# Fitting a nanobody to the strands and helix of RelE

The site on the addiction module toxin RelE from Rhodospirillales poses a mixed chemical problem. Valine, leucine and isoleucine lie among charged and polar residues on neighboring strands and helices, and a binder must cover this surface while compensating for the water it strips from polar groups.

Target sequence: MQVVATRRYDRQARKLLTAEERARAELEIAAAPEAWPVIPGTGGARKARAGRGGRGKSGGARIIYFAMTARGLLILLYAYAKGKKENLSDAEKKELREIVKAIQAQG

Starting nanobody: QVQLAESGGGLVQPGGSLRLSCSASGGFDSIFVMGWYRQAPGKQRELVASILTFSKPVTNYADSVKGRFTISRDNVEKRVYLEMNNLKPEDTAVYYCNAFRPSKEYWGQGTQVTVSS

Co-folded model of the target and the binder:
């Protein structure tokens, strides 16, 4: 599974996760890319949870990603803290849907 | 608005090479997918090559061009290139630069490539 990330994800994850926590979360997603639920309205993007030691569940992180398992490709799109953000905005969901659509169109 | 301009097309003998270039004005840094499509007379437009600009570039090629064509992106010059080697008559087509940013797709006007003896 080839793992790639958007510049937005890189920026967001740097704020939220240590390098070790990020690497662990990304490996966990790559090992079971279809284990997390699909976000409705996004064309197949999923939301995973990434824990941080010593924080309650409200202090954890959410990782938004798209997996193309037939191509062995995992694309990390967004990261945010659960307590700081409950859901993606309508604008963010629309952007995500267009990104997913463009990626799928490329094969 | 992003405007795309292609260059580098022309007439070449079979087995020859060409390098297509696509410049993008306005918003190049926000483009995350760029590619080349081609359309031969009487056929539908088909994808030739694409490049997704994530933490590592992700390229994709039509089977008919794999091993002969190479797509690349130059973020300093704000250009995408298509290196075409070992050209064949069936590569004859109008080649279009394509770019995608969230919620918007852009096309160039096309450049003619003719492979003929």
């Amino acid at each position: 599974m080839q793992v790639v990330a958007t510049r937005r994800y890189d920026r967001q994850a740097r704020k939220l996760l240590t390098a070790e926590e990020r690497a662990r979360a990304e490996l966990e997603i790559a090992a079971a890319p279809e284990a997390w639920p699909v976000i409705p309205g996004t064309g197949g993007a999923r939301k995973a949870r990434a824990g941080r030691g010593g924080r309650g569940k409200s202090g954890g992180a959410r990782i938004i990603y798209f997996a193309m398992t037939a191509r062995g490709l995992l694309i990390l799109l967004y990261a945010y803290a659960k307590g700081k953000k409950e859901n993606l905005s309508d604008a963010e969901k629309k952007e995500l849907r267009e990104i997913v659509k463009a990626i799928q169109a490329q094969g | 608005q992003v405007q795309l301009a292609e260059s580098g097309g022309g007439l070449v003998q079979p087995g020859g090479s060409l390098r297509l270039s696509c410049s993008a004005s306005g918003g190049f840094d926000s483009i995350f997918v760029m590619g080349w499509y081609r359309q031969a007379p009487g056929k539908q437009r088909e994808l030739v090559a694409s490049i997704l600009t994530f933490s590592k570039p992700v390229t994709n090629y039509a089977d008919s061009v794999k091993g002969r064509f190479t797509i690349s992106r130059d973020n300093v010059e704000k250009r995408v290139y298509l290196e075409m080697n070992n050209l064949k008559p069936e590569d004859t087509a109008v080649y279009y630069c394509n770019a995608f940013r969230p919620s918007k797709e852009y096309w160039g006007q096309g450049t003619q490539v003719t492979v003929s003896s």

All structures and effects on binding here are computed, so they are plausible estimates rather than measurements. Numbering is sequential along each chain, not by an antibody scheme. Each trial makes replacements in the parent, the best nanobody so far.

## The strand edge and its surroundings

Problem 1. What follows from S55->T in CDR2 with P102->G in CDR3?

Solution. Predicted affinity decreases, and the parent stays. Its S55 hydrogen-bonds to the backbone of target A5, while its P102 rests against target E95 and I99. The variant cannot be placed reliably. Threonine's branch may crowd the strand, or glycine may loosen CDR3.

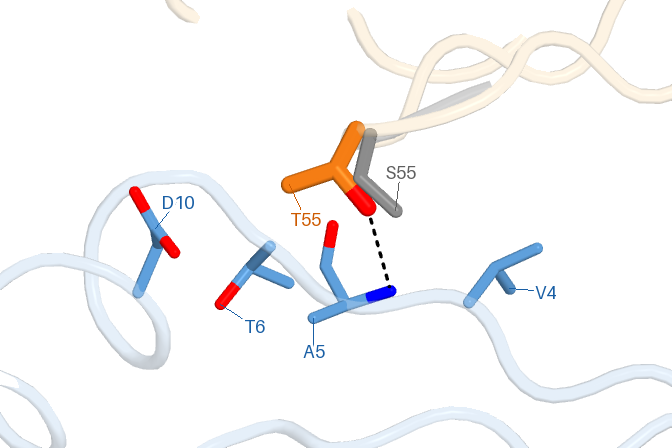
S55->T beside target V4, A5, T6 and D10, with the old side chain gray, the new one orange and target residues blue. In every panel, a dashed line is a polar contact in that particular model; the text counts only contacts that most of the models share.

Problem 2. How do framework S50->N and CDR2 F54->Y fare together?

Solution. The pair is computed to be unfavorable and is dropped. In the parent, S50 hydrogen-bonds to target Q106, and F54 nestles among target V4, A5, T6, I75 and I103. Burying a hydroxyl there could be costly, but no dependable structure emerges, and either replacement could be responsible.

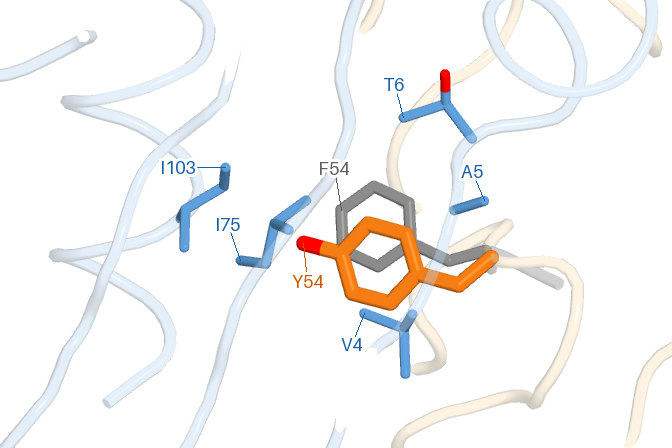
F54->Y among target V4, A5, T6, I75 and I103.

Problem 3. What does V58->T do in CDR2?

Solution. It is predicted to diminish binding, so valine stays. Binder V58 touches target V4 and L73. The variant's placement is uncertain, but threonine has nearly valine's shape, which suggests that polarity is unwelcome on this greasy patch.

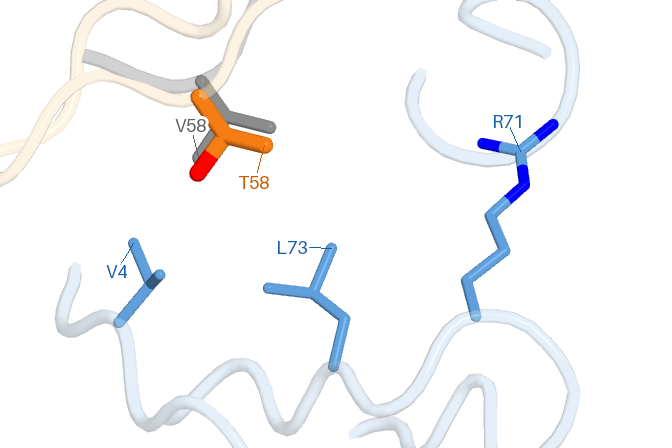
V58->T near target V4, R71 and L73.

## The C-terminal helix

Problem 4. What comes of F32->L in CDR1 with L52->M in CDR2?

Solution. Predicted affinity increases greatly, and both replacements enter the parent. Binder F32 lies against target I99 and I103, whereas L32 only grazes I99. Binder M52 keeps leucine's contacts with target I103 and Q106, and binder F100 now reaches target I99. A smaller residue and a more flexible one may let the loops settle on the helix, though this trial cannot divide the credit.

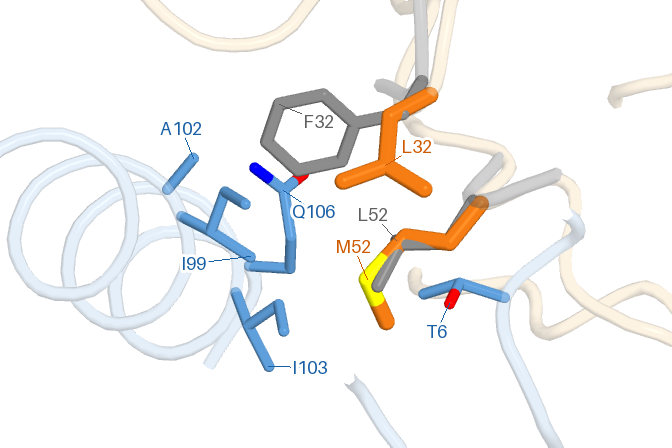
F32->L and L52->M with target T6, I99, A102, I103 and Q106.

Problem 5. How does the design respond to M52->V?

Solution. It is predicted to bind far more weakly, and methionine is retained. No trustworthy pose is found. Short, branched valine probably cannot reach target I103 and Q106 as methionine and leucine do.

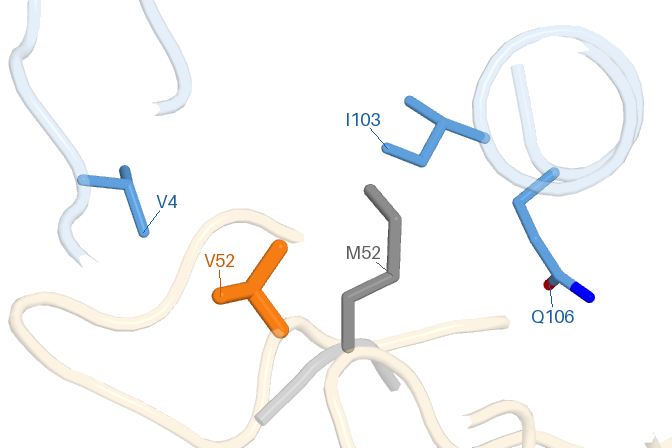
M52->V near target V4, I103 and Q106.

Problem 6. What about L32->I in CDR1 with S103->Q in CDR3?

Solution. The predicted effect is negative, leaving the parent unchanged. Glancing contacts become firmer: binder I32 presses on target I99, and binder Q103 meets target E98, adding a backbone hydrogen bond. However, binder L47 loses target Q106, and binder F100 loses target I99. The local gains may come at the expense of the wider fit.

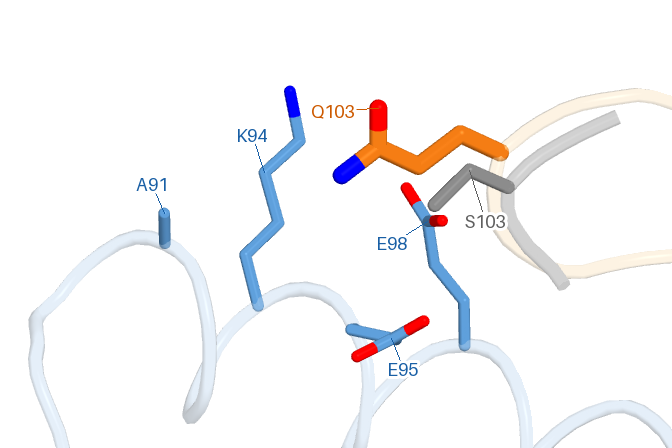
S103->Q with target A91, K94, E95 and E98.

Problem 7. What is the effect of P102->D in CDR3?

Solution. It is computed to be strongly unfavorable, so proline remains. Proline's contacts with target E95 and I99 vanish, and aspartate finds no lasting partner. Other contacts rearrange, with binder M52 leaving target Q106 and binder F100 leaving target E98. Lost loop rigidity and repulsion from these glutamates are both plausible causes.

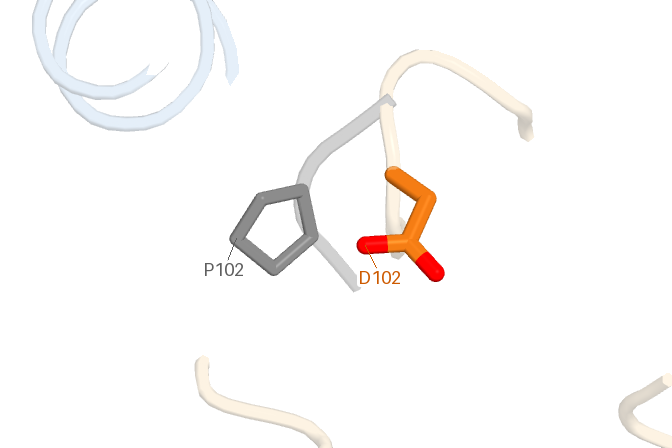
P102->D, with the old binder laid onto the new pose and no target residue close enough to draw.

## CDR2 and CDR3 side chains

Problem 8. What happens with K56->Y in CDR2?

Solution. Predicted affinity is essentially unchanged, and the parent keeps lysine. Lysine skims target Q2 and V4, and tyrosine merely brushes these and target V3. The position seems too peripheral for a ring to matter.

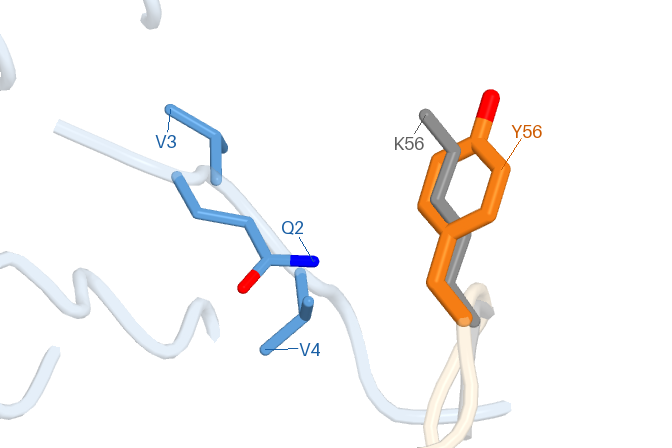
K56->Y beside target Q2, V3 and V4.

Problem 9. How does F100->M in CDR3 fare?

Solution. Predicted affinity decreases sharply, and the replacement is discarded. Phenylalanine spans target E98, I99 and A102, while methionine lies farther along, on target A102 and A105. Binder L47 and N60 also lose their packing against target Q106, although binder S50 gains some. The broad ring may brace the whole arrangement.

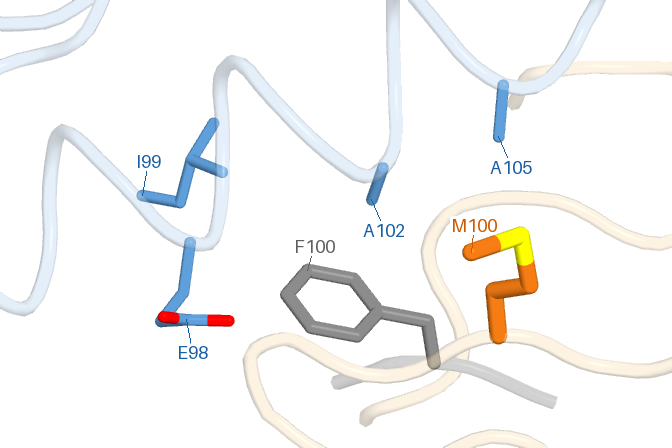
F100->M with target E98, I99, A102 and A105.

Problem 10. What does S55->N do in CDR2?

Solution. It is predicted to boost binding and joins the parent. Asparagine preserves serine's hydrogen bonding to the backbone of target A5, including the main-chain pairing, and adds close contact with target V4 and A5. This snugger fit along the strand apparently outweighs binder P102 losing target E95.

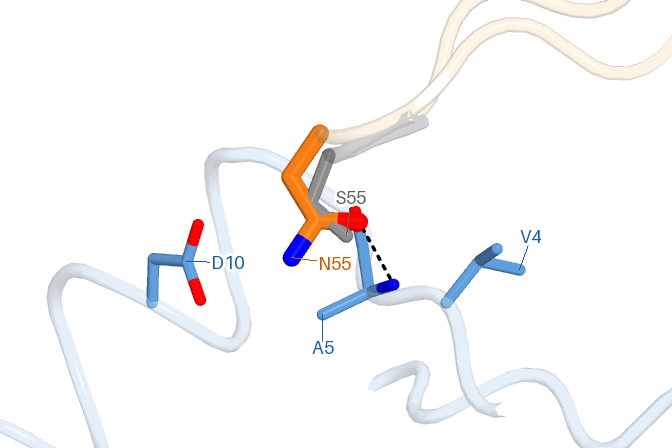
S55->N beside target V4, A5 and D10.

Problem 11. What follows from F54->L, next door?

Solution. The design is predicted to bind more weakly, so phenylalanine stays. Leucine holds target V4, A5 and T6 but falls short of target I75 and I103. A new salt bridge between binder D29 and target R7 does not seem to repay the lost hydrophobic contact.

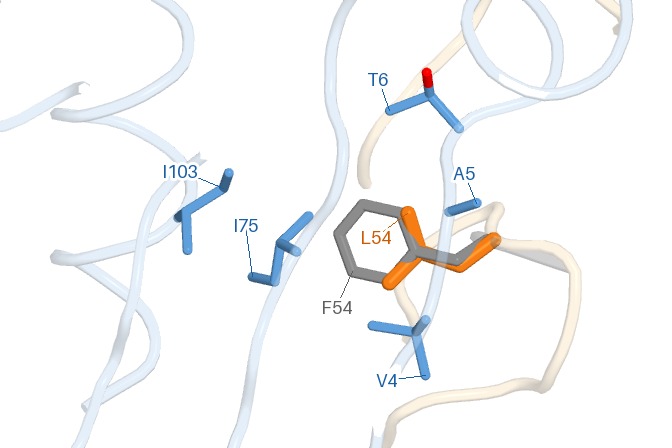
F54->L among target V4, A5, T6, I75 and I103.

## Across the helix and strand faces

Problem 12. What results from V33->I in CDR1?

Solution. The predicted effect is positive, and isoleucine is carried forward. Valine meets only target Q106, whereas isoleucine also reaches target A102 and I103. Its extra carbon probably fills a nonpolar gap beside the helix.

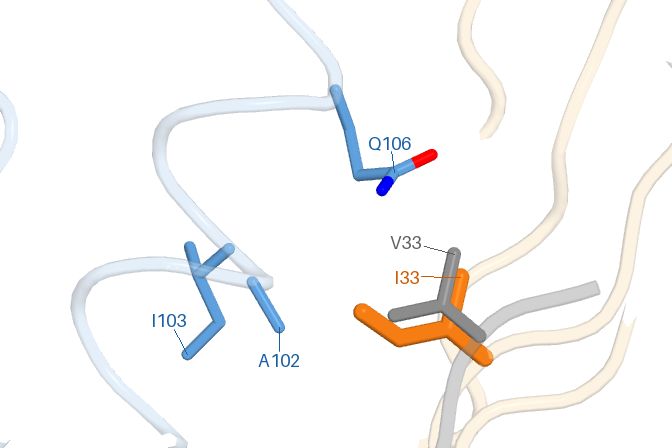
V33->I with target A102, I103 and Q106.

Problem 13. How does the design respond to F100->H in CDR3?

Solution. Predicted affinity decreases, and the parent stands. Histidine keeps target A102 but gives up target I99, and binder S103 loses its hold on target E98. Like methionine, this smaller, polar ring seems unable to cover the helix as phenylalanine does.

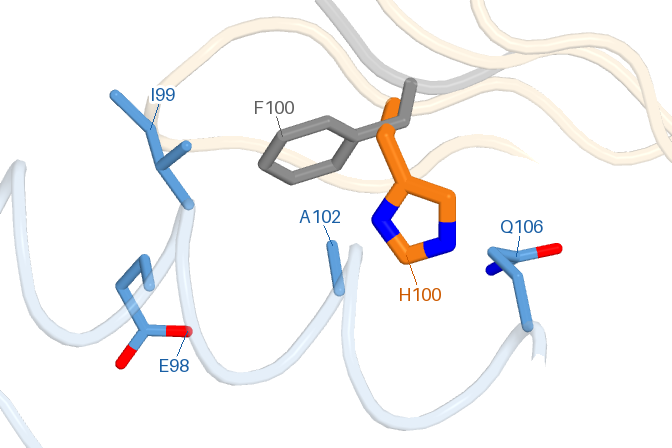
F100->H near target E98, I99, A102 and Q106.

Problem 14. What if F54->L comes with K56->R?

Solution. The combination is computed to be unfavorable, and neither is kept. Arginine gains contact with target Q2, but leucine again misses target I75. Binder R73 also sits near the like-charged target R7, and binder M52 loses target Q106. Given trial 11, the missing ring is the likelier cause.

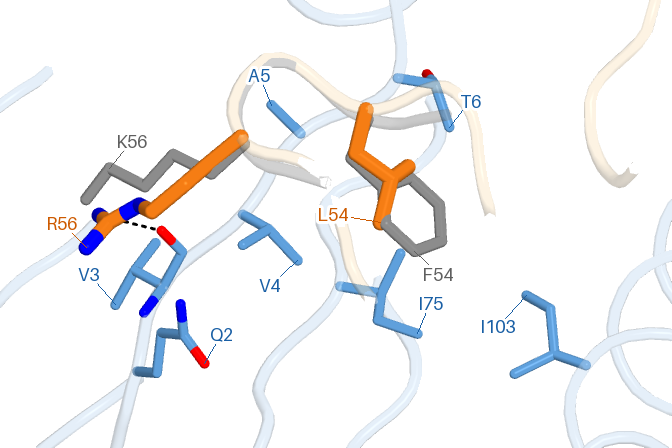
F54->L and K56->R with target Q2 through T6, I75 and I103.

Problem 15. What does K56->R do alongside S103->G in CDR3?

Solution. The predicted effect is about neutral, so the parent is retained. Arginine, like lysine, only skims target V3 and V4. Glycine gives up serine's packing against target E98 but hydrogen-bonds to it through the backbone, and binder P102 regains target E95. Neither replaced side chain appears essential, though opposing effects could cancel.

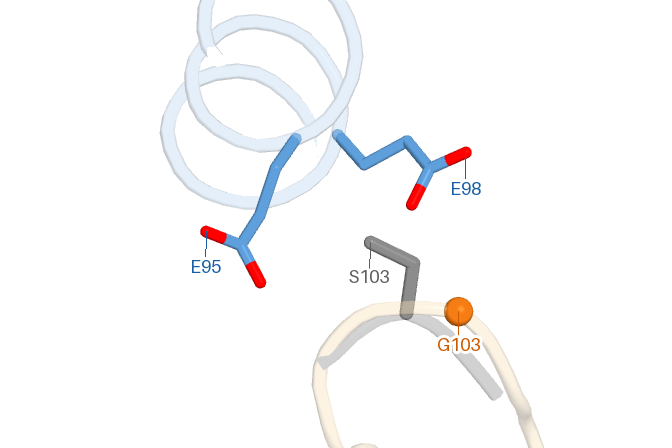
S103->G beside target E95 and E98.

Problem 16. What is the effect of L32->F, restoring the starting CDR1 residue?

Solution. It is predicted to diminish binding, and leucine stays. Phenylalanine again leans on target I99 and I103, where leucine hardly reaches I99. This isolates a benefit of leucine in the current parent, which the contacts alone do not explain. Perhaps firmer contact here, as with isoleucine in trial 6, hinders the fit elsewhere.

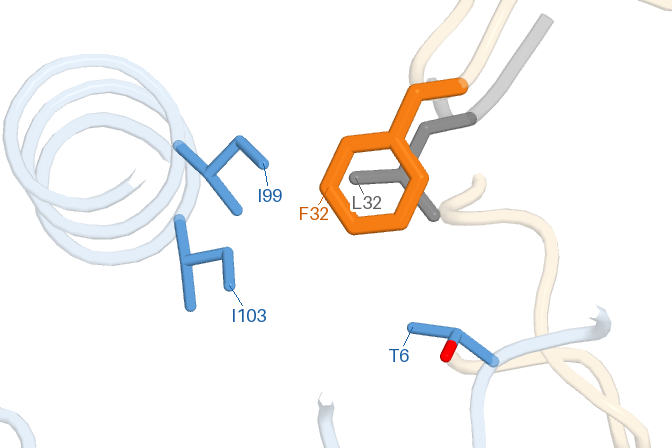
L32->F near target T6, I99 and I103.

## The whole interface

The best design carries F32->L, V33->I, L52->M and S55->N. It is predicted to bind far more tightly than the start, and its interface is modelled with confidence.

Final nanobody: QVQLAESGGGLVQPGGSLRLSCSASGGFDSILIMGWYRQAPGKQRELVASIMTFNKPVTNYADSVKGRFTISRDNVEKRVYLEMNNLKPEDTAVYYCNAFRPSKEYWGQGTQVTVSS

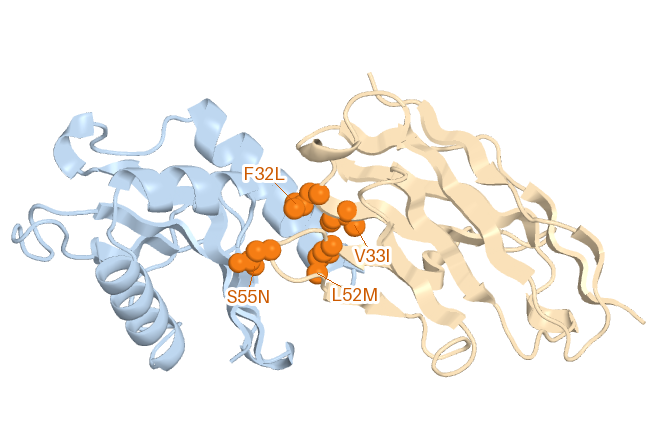
The final complex, with the target pale blue, the binder pale orange and side chains that differ from the start as orange spheres.

On the strand side, the predictions favor phenylalanine at binder position 54, reaching target I75, and nonpolar valine at 58, against target L73. Between them, binder N55 fits along target V4 and hydrogen-bonds to the backbone of target A5.

On the helix, they favor isoleucine at binder position 33 and a long, flexible methionine at 52, covering target I103 and Q106. Binder F100 and P102 cover target I99, while position 32 does best with a lightly touching leucine. Binder S50, N60 and S103 supply hydrogen bonds to target Q106, R71 and E98, respectively, and binder position 56 appears tolerant.

The predictions argue against shortening binder residues 52 or 54, making 58 polar, replacing the phenyl ring at 100, or placing an acid at 102 near the target's glutamates. Added contact appears useful only when it preserves the fit of the rest of the interface.